The target is a GGDEF domain-containing protein from Vibrio rotiferianus.

Target sequence: MRNQASSMITGIDDFKAINDTYGHSAGDAILKEFAIRVKGHTRNTDIFSRFGGEEFILLIPNTFLATANKKAQKILQSISMEPFVIDGKVINVTSSIGVAEGNFNDNFNLDALISNADKALYSAKMNGKNRVEVYKL

Starting nanobody, numbered sequentially along the chain: QVQLVESGGGLVQAGGSLRLSCAASGSKFTILEMGWYRQAPGKQRELVATINMLGSTNYADSVKGRFTISRDNAKNTVYLQMNSLKPEDTAVYYCRHDVIVGLELYEYWGQGTQVTVSS

Predicted starting complex, target first:
């Protein structure tokens, strides 16, 4: 139990299209607001970091998969249910989230925890976006 | 404690190439993201390129198509291949890593390496 941790990787759906439609300045503002909303669902013991151009990673110590999945669902809703207001324009944004659980034992493997969350994120995007997928096994 | 060691800077003529390296060393750590930033005299430090632990890359618009970031996971080393260099690329280049040690996130910076592109 004490070695349990969960990870999630989240990204903005269709970010290229957002940049193409509203410009890169608006895209940068959306990234900033997206990060603020995700960070609003984190605790001081969580690790939150940018993980690529439009993706972010959240590592959640001492957290079972079910709890991490609930947090991911709240993040998903926070992005989709409240529009982004950039320079007076209302922009609707959705996200895709991959979640995984790992066990931190003598052979600690953070790489696998992160890689499994990424596989789940890929599944979320393939299964329609604007959703949470959980890595099984 | 993680330490970053940069190398590969120097003087080059416009149109030339340089390759920067940055090796991370220390006890038990995981690198989430590695990257290069640069600072020209009188300007703010700006992003050049990043690569995360899964190989996903991000580039500043000003270097796309000319610079390539890559990593060697076995050596915890990031490379920046800089081709078609322009005088505007003249700057001190800094290596930066986001690293997890003991389930805490740390930001490490190298000392910087000078790149000078003459016309």
């Amino acid at each position: 139990m004490r070695n349990q941790a969960s990870s999630m990787i989240t990204g903005i759906d269709d970010f290229k299209a957002i940049n193409d439609t509203y410009g890169h300045s608006a895209g940068d503002a959306i990234l900033k607001e997206f990060a603020i909303r995700v960070k609003g669902h984190t605790r001081n013991t969580d690790i939150f970091s940018r993980f690529g151009g439009e993706e972010f990673i959240l590592l959640i110590p001492n957290t079972f998969l079910a709890t991490a999945n609930k947090k991911a669902q709240k993040i998903l809703q926070s992005i989709s249910m409240e529009p982004f207001v950039i320079d007076g324009k209302v922009i609707n944004v959705t996200s895709s989230i991959g979640v995984a659980e790992g066990n931190f034992n003598d052979n600690f493997n953070l790489d696998a925890l992160i890689s499994n969350a990424d596989k789940a994120l890929y599944s979320a995007k393939m299964n329609g976006k604007n959703r949470v997928e959980v890595y099984k096994l | 404690q993680v330490q970053l060691v940069e190398s590969g800077g120097g003087l080059v003529q416009a149109g030339g190439s340089l390759r920067l390296s940055c090796a991370a060393s220390g006890s038990k750590f995981t690198i989430l993201e590695m990257g290069w930033y640069r600072q020209a005299p009188g300007k703010q430090r700006e992003l050049v390129a990043t690569i995360n632990m899964l190989g996903s890359t991000n580039y500043a618009d000003s270097v796309k198509g000319r610079f390539t970031i890559s990593r060697d996971n076995a050596k915890n080393t990031v490379y920046l291949q800089m081709n078609s260099l322009k005088p505007e690329d003249t700057a001190v280049y800094y290596c930066r890593h986001d690293v997890i040690v003991g389930l805490e996130l740390y930001e490490y910076w190298g000392q910087g390496t000078q790149v000078t592109v003459s016309s």

All structures and binding effects here are computed rather than measured, so they may be mistaken.

## Candidate 1: Leu32 and Leu103

The nanobody takes two mutations: leucine 32 to glutamate in the CDR1 loop, and leucine 103 to phenylalanine in CDR3. Leu32 grazes the target's Ser49, Phe51, Ile57 and Ile114, while Leu103 rests against target Phe104.

This candidate is predicted to bind much worse than the starting design, which remains the reference, meaning the best design so far and the base for the next mutations. No reliable binding pose emerges. Placing a charge beside a mostly hydrophobic patch is a plausible cause, though the two mutations cannot be separated.

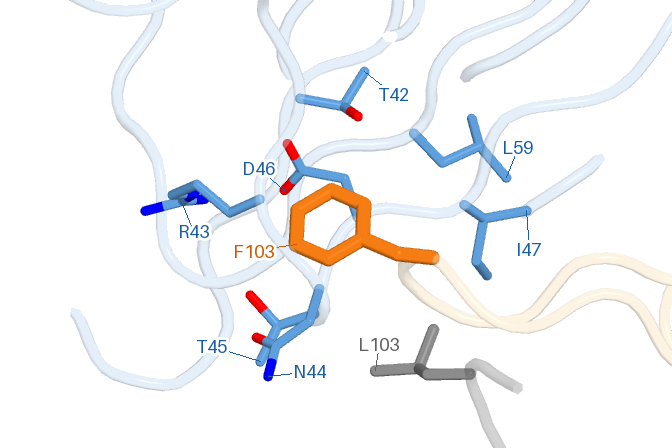
Leucine 103 to phenylalanine, overlaid on the reference pose near target Thr45, Ile47 and Leu59, with the old side chain gray, the new one orange and target residues blue. Here and below, any dashes link polar atoms that lie close in one sampled model; the text goes by what most predictions agree on, which may be fewer bonds.

## Candidate 2: Leu32 and Leu105

Next come leucine 32 to threonine, beside that same patch, and leucine 105 to tyrosine in CDR3, where the leucine leans on target Ile47.

Predicted affinity falls, and the reference stays. The new contacts are uncertain, but threonine may be too short and polar to replace leucine, and tyrosine may be too bulky beside Ile47.

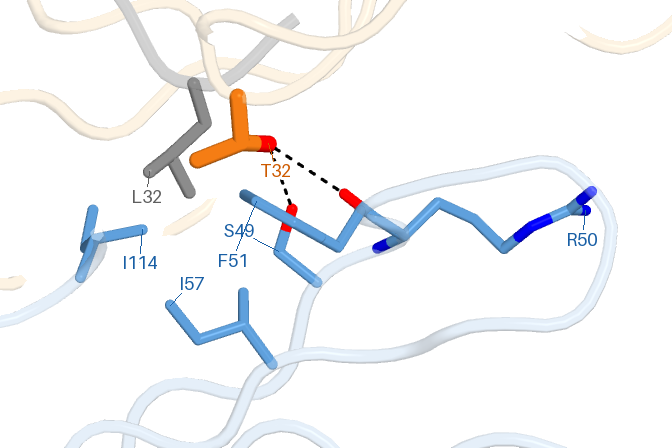
Leucine 32 to threonine, with target Ser49, Phe51, Ile57 and Ile114.

## Candidate 3: Leu32 and Leu103

Leucine 32 to glutamate returns, now with leucine 103 to proline. The original leucines lie by target Phe51 and Phe104, respectively.

The pair is computed to be highly unfavorable and is dropped. There is no dependable structure to inspect. The glutamate is again a suspect, while proline both removes leucine's reach and restricts the backbone, which could reshape CDR3.

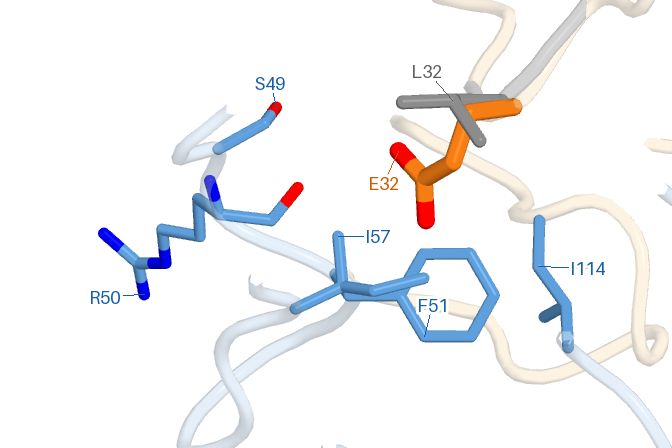
Leucine 32 to glutamate, overlaid on the reference pose near target Phe51, Ile57 and Ile114.

## Candidate 4: Leu103 and Leu105

Both mutations lie in CDR3: leucine 103 to glutamate, at the contact with target Phe104, and leucine 105 to phenylalanine, at the contact with target Ile47.

Together they are predicted to destabilize the complex severely, so neither is kept. The nanobody cannot be placed with confidence. Glutamate is probably a poor partner for an aromatic surface, and a rigid ring at 105 may not fit where leucine does.

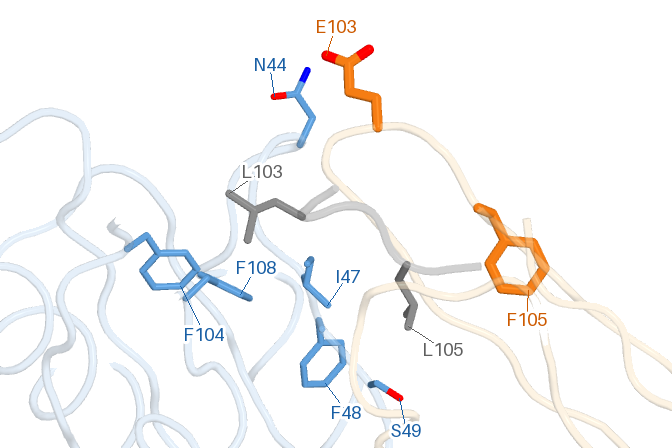
Leucine 103 to glutamate and leucine 105 to phenylalanine, overlaid on the reference pose near target Ile47, Phe104 and Phe108.

## Candidate 5: Thr57

Threonine 57 to isoleucine alters a CDR2 residue that has no lasting contact with the target.

Predicted affinity is about the same, and the reference stands. Isoleucine does not engage the target either. Nearby, the nanobody's Leu54 picks up a contact with target Ile114, without evident benefit.

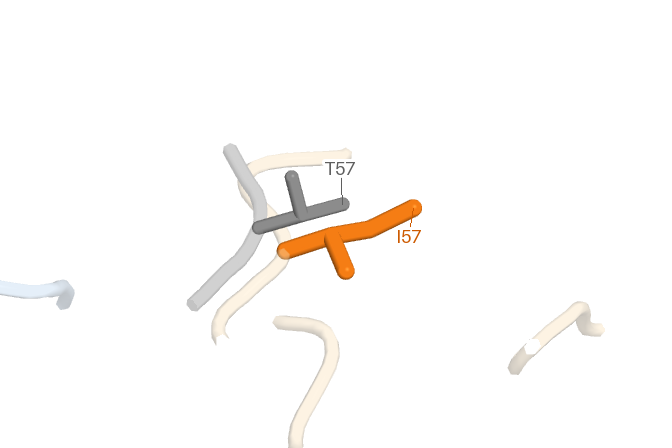
Threonine 57 to isoleucine, with no target residue close enough to draw.

## Candidate 6: Glu33 and Leu54

This candidate combines glutamate 33 to aspartate in CDR1 with leucine 54 to tryptophan in CDR2. Glu33 hydrogen-bonds to the backbone of target Gly52, and Leu54 sits against target Phe51 and Asp118.

Predicted affinity falls sharply, and both mutations are discarded. With no trustworthy pose, the reasons are guesses: the shorter aspartate may miss the hydrogen bond, and tryptophan may overfill leucine's space.

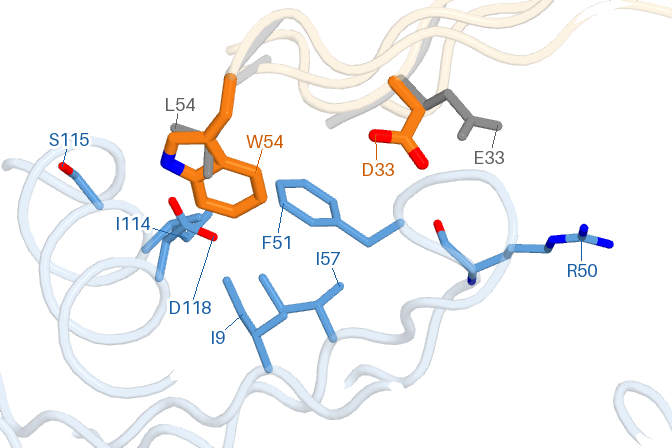
Leucine 54 to tryptophan and glutamate 33 to aspartate, overlaid on the reference pose near target Phe51, Ile114 and Asp118.

## Candidate 7: Thr30 and Asn58

Threonine 30 to aspartate in CDR1 arrives with asparagine 58 to aspartate in CDR2. Thr30 touches target Leu110, and Asn58 touches target Gly53.

The candidate is predicted to bind worse and is set aside. Its pose is unresolved, but Asp30 would put a negative charge near the target's hydrophobic Leu110 and acidic Asp111, which may account for the loss.

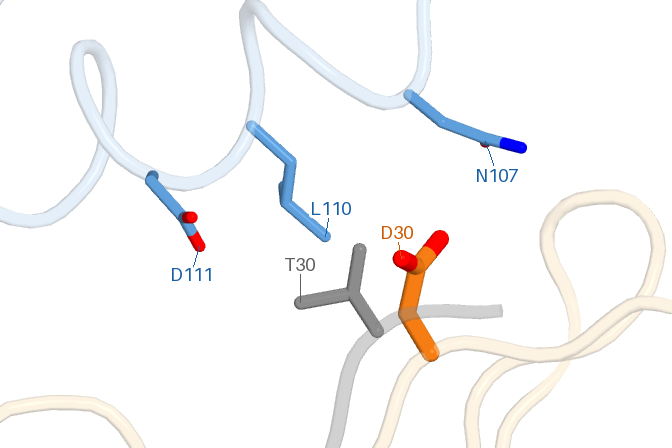
Threonine 30 to aspartate, with target Asn107, Leu110 and Asp111.

## Candidate 8: Leu54 and Ile100

Here the mutations are leucine 54 to asparagine and, in CDR3, isoleucine 100 to arginine. Leu54 meets target Phe51 and Asp118, while Ile100 nestles against target Ile47 and Leu110.

The combination is computed to be strongly unfavorable, leaving the reference in place. No convincing arrangement of the complex appears. Both new side chains are costly to take out of water, and the largely nonpolar surfaces here probably offer little in return.

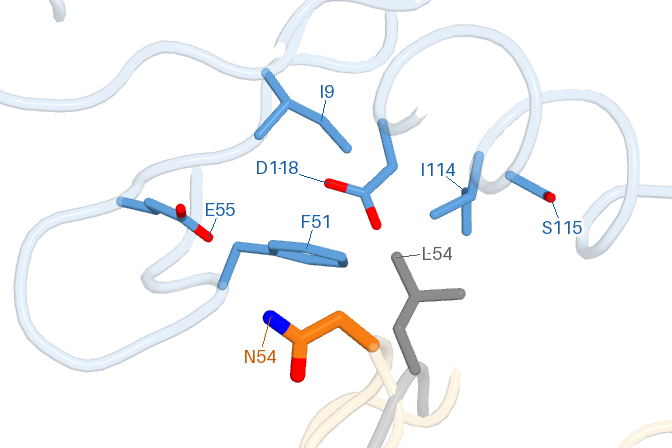
Leucine 54 to asparagine, with target Phe51, Ile114, Ser115 and Asp118.

## Candidate 9: Ser56 and Asp98

Serine 56 to arginine in CDR2 is paired with aspartate 98 to leucine in CDR3. Ser56 makes no consistent contact, and Asp98 only brushes target Ser49.

This candidate is predicted to bind better and becomes the reference, carrying both mutations forward. Arg56 forms salt bridges with target Glu55 and Asp118, while Leu98 still just brushes Ser49. A long, positive side chain reaching an acidic patch is the likeliest explanation, although removing the charge at 98 could also contribute.

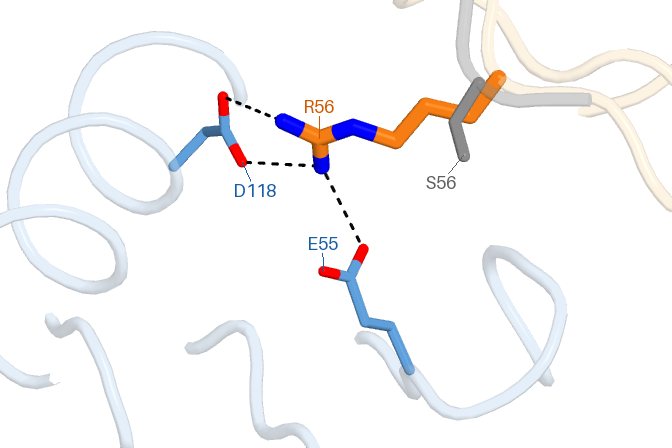
Serine 56 to arginine, with target Glu55 and Asp118.

## Candidate 10: Leu103

The only mutation is leucine 103 to tryptophan, at the CDR3 contact with target Phe104.

Predicted affinity rises, and Trp103 joins the reference. Its broad ring system lies against the target's Ala5, Leu59, Pro61, Phe108 and Leu110. The gain belongs to this mutation alone, probably because tryptophan covers a hydrophobic surface that leucine is too small to span. In hindsight, this makes Glu32 a likelier culprit than the aromatic Phe103 in candidate 1.

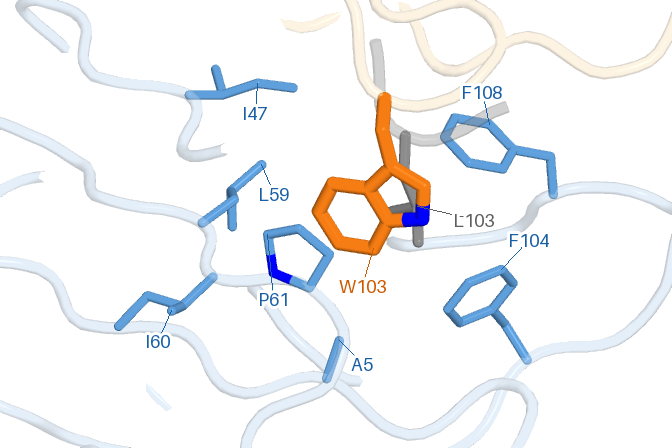
Leucine 103 to tryptophan, with target Ala5, Leu59, Pro61, Phe104 and Phe108.

## Candidate 11: Leu105

Leucine 105 to tryptophan makes the same substitution a little farther along CDR3, where the leucine contacts target Ile47.

It is predicted to destabilize the complex greatly, so Leu105 stays. The tryptophan still touches Ile47 and gains no new partner, so the contacts alone do not explain the loss. Limited room is one possibility, consistent with the earlier candidates carrying tyrosine or phenylalanine here.

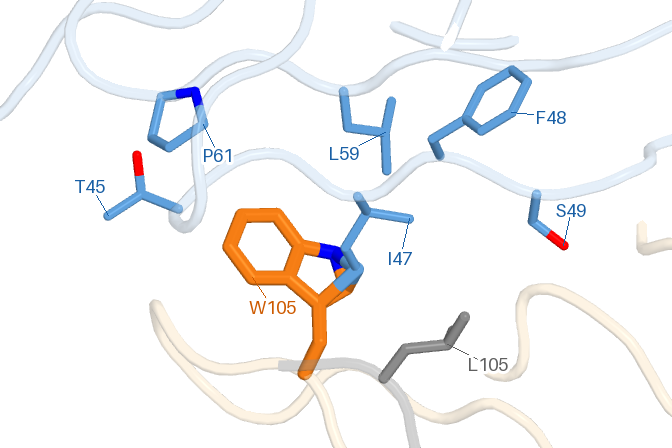
Leucine 105 to tryptophan, with target Thr45, Ile47, Phe48 and Ser49.

## Candidate 12: Asn52 and Leu54

CDR2 receives asparagine 52 to aspartate and leucine 54 to proline. Asn52 rests on target Phe51 and hydrogen-bonds to its backbone. In the current reference, Leu54 contacts target Phe51, Ile114, Ser115 and Asp118.

The changes are computed to be unfavorable and are not retained. Asp52 loses its hold on the target, and Pro54 keeps only Phe51. The nanobody's Arg56 gains a contact with Phe51, apparently too little to offset the lost hydrogen bond and the lost packing against the target helix.

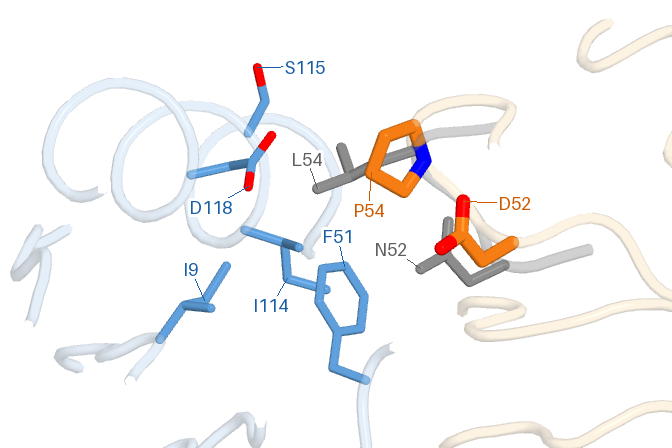
Leucine 54 to proline and asparagine 52 to aspartate, with target Phe51, Ile114, Ser115 and Asp118.

## Candidate 13: Lys28

Lysine 28 to glutamate reverses a charge in CDR1, where the lysine skims target Asp106, Asn107 and Phe108.

The candidate is predicted to bind about as well as the reference, which keeps its lysine. Glu28 makes no persistent contact, suggesting that this position is too peripheral for its charge to matter much.

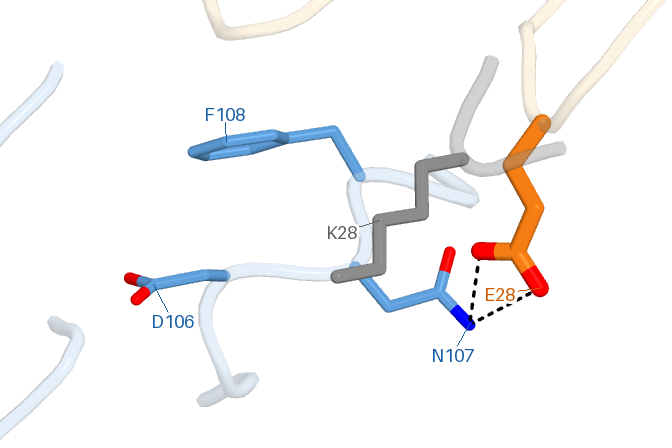
Lysine 28 to glutamate, with target Asp106, Asn107 and Phe108.

## Candidate 14: Leu32 and Leu54

Leucine 32 to glutamine comes with leucine 54 to valine. Leu32 now sits against target Ile57, while Leu54 spans target Phe51 and the helix bearing Ile114, Ser115 and Asp118.

Predicted affinity falls steeply, and both leucines stay. Gln32 makes a hydrogen bond to the backbone of target Arg50 in place of the Ile57 contact, and the shorter Val54 reaches only Phe51. The new hydrogen bond seems a poor trade for the packing lost at these positions.

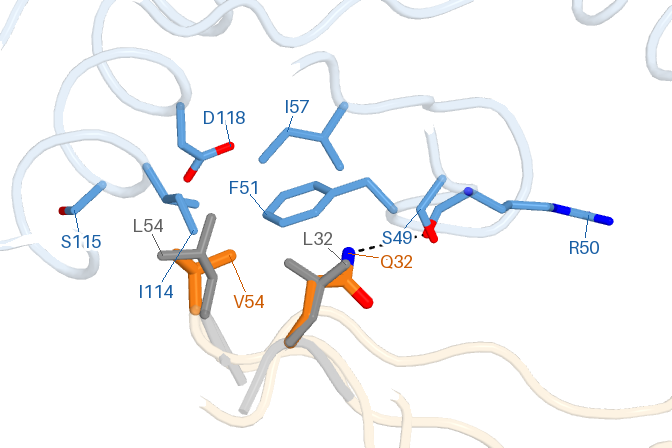
Leucine 54 to valine and leucine 32 to glutamine, with target Arg50, Phe51, Ile57 and Ile114.

## Candidate 15: Glu104

Glutamate 104 to aspartate shortens a CDR3 side chain that makes only glancing contact with target Ile47.

The mutation is computed to be roughly neutral and is not adopted. Aspartate keeps the same charge and the same faint contact, so the extra length probably contributes little.

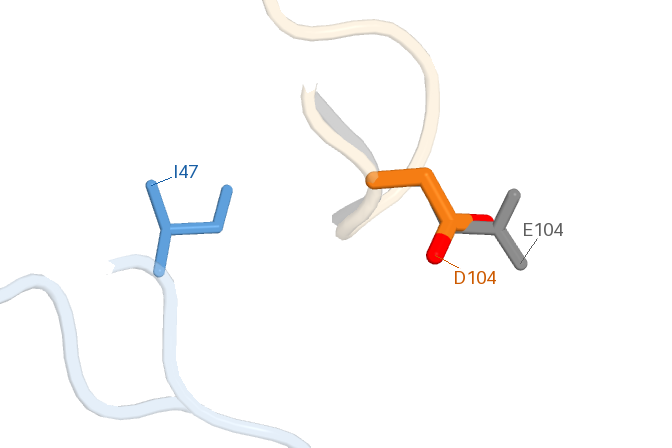
Glutamate 104 to aspartate, with target Ile47.

## Candidate 16: Phe29 and Gly102

Phenylalanine 29 to tryptophan and glycine 102 to tyrosine add bulk to CDR1 and CDR3. Both original residues lightly touch target Phe108, and Phe29 also grazes target Asn107.

Predicted affinity hardly moves, and the reference is unchanged. Neither new ring settles against the target. Extra aromatic surface presumably helps only when there is something for it to cover.

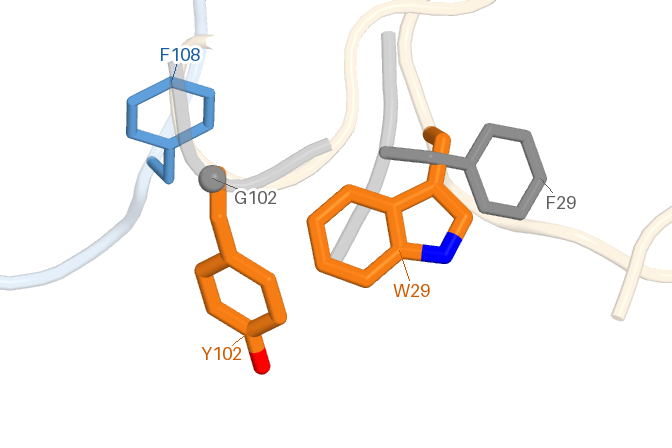
Phenylalanine 29 to tryptophan and glycine 102 to tyrosine, with target Phe108.

## Candidate 17: Glu33 and Asn58

Glutamate 33 to valine is combined with asparagine 58 to aspartate. Both original residues touch the target in the starting design, but neither does so consistently in the current reference.

The pair is predicted to stabilize the complex, making this the new reference. Val33 meets target Phe51, and Asp58 lies against target Gly53. Exchanging an idle charge for a small hydrophobic group beside Phe51 plausibly helps, though neither mutation is tested alone. Asp58 also appears in candidate 7, so the loss there may reflect Asp30 or the different background.

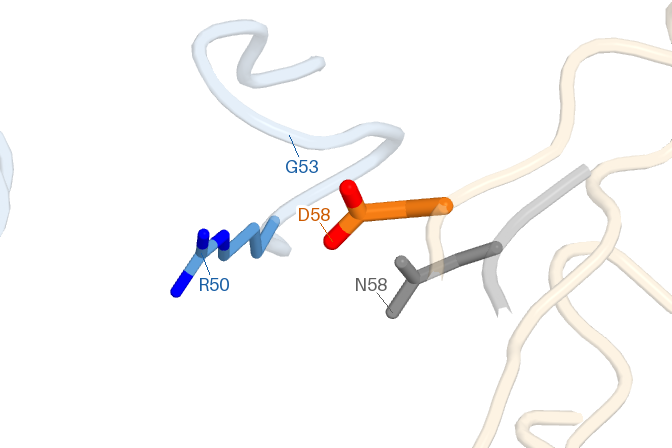
Asparagine 58 to aspartate, with target Arg50 and Gly53.

## Candidate 18: Ile100 and Glu104

CDR3 takes isoleucine 100 to valine and glutamate 104 to glutamine. Ile100 contacts target Ile47 and Leu110, while Glu104 just reaches Ile47.

The computed effect on binding is about neutral, so neither is carried forward. Val100 keeps its partners and adds target Phe108, and Gln104 stays marginal. Elsewhere, the nanobody's Leu32 loses target Ile57 and its Leu54 loses target Ser115, so small gains and losses may cancel.

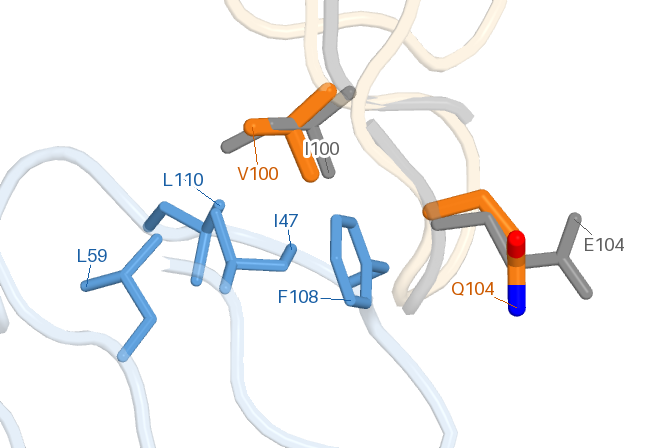
Isoleucine 100 to valine and glutamate 104 to glutamine, with target Ile47, Leu59, Phe108 and Leu110.

## The resulting design

The best design overall is candidate 17, which is predicted to bind far better than the starting nanobody. It carries glutamate 33 to valine, serine 56 to arginine, asparagine 58 to aspartate, aspartate 98 to leucine and leucine 103 to tryptophan.

Final sequence: QVQLVESGGGLVQAGGSLRLSCAASGSKFTILVMGWYRQAPGKQRELVATINMLGRTDYADSVKGRFTISRDNAKNTVYLQMNSLKPEDTAVYYCRHLVIVGWELYEYWGQGTQVTVSS

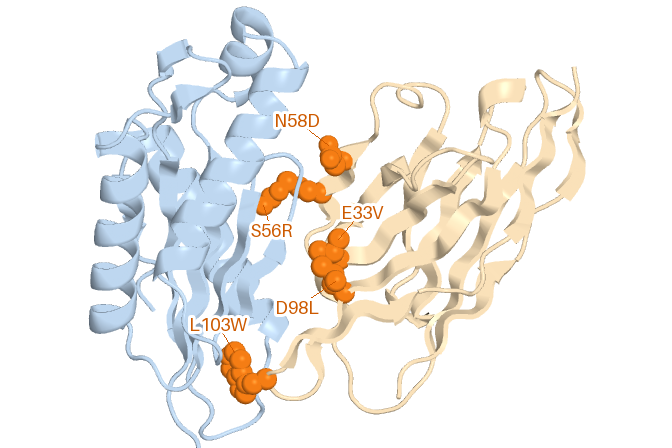
The whole final complex, with the target pale blue, the nanobody pale orange and side chains that differ from the start as orange spheres.

## What this target wants

The predictions favor a largely hydrophobic interface built around two areas. In the first, the nanobody's Leu32, Val33, Asn52, Met53 and Leu54 gather around target Phe51. Asn52 supplies a hydrogen bond to the backbone, while Met53 and Leu54 also reach the target helix containing Ile114. Alongside them, a long positive side chain, Arg56, pairs with target Glu55 and Asp118, and Asp58 meets target Gly53.

In the second area, the predictions favor a large aromatic at nanobody position 103, where the final design's tryptophan covers target Ala5, Leu59, Pro61, Phe104 and Phe108. Target Ile47 appears better served by aliphatic side chains: leucine at 105, and isoleucine or valine at 100. Position 100 also shares target Leu110 with the nanobody's Thr30.

The clearest thing to avoid is tryptophan at 105, and other aromatics there are suspect. Every candidate that replaces Leu32 or Leu54 is also predicted to bind worse, as are those that put a charge at 30, 52, 100 or 103, although all of that evidence comes from paired mutations. The changes tried at nanobody positions 28, 29, 57, 102 and 104 leave predicted affinity about where it is.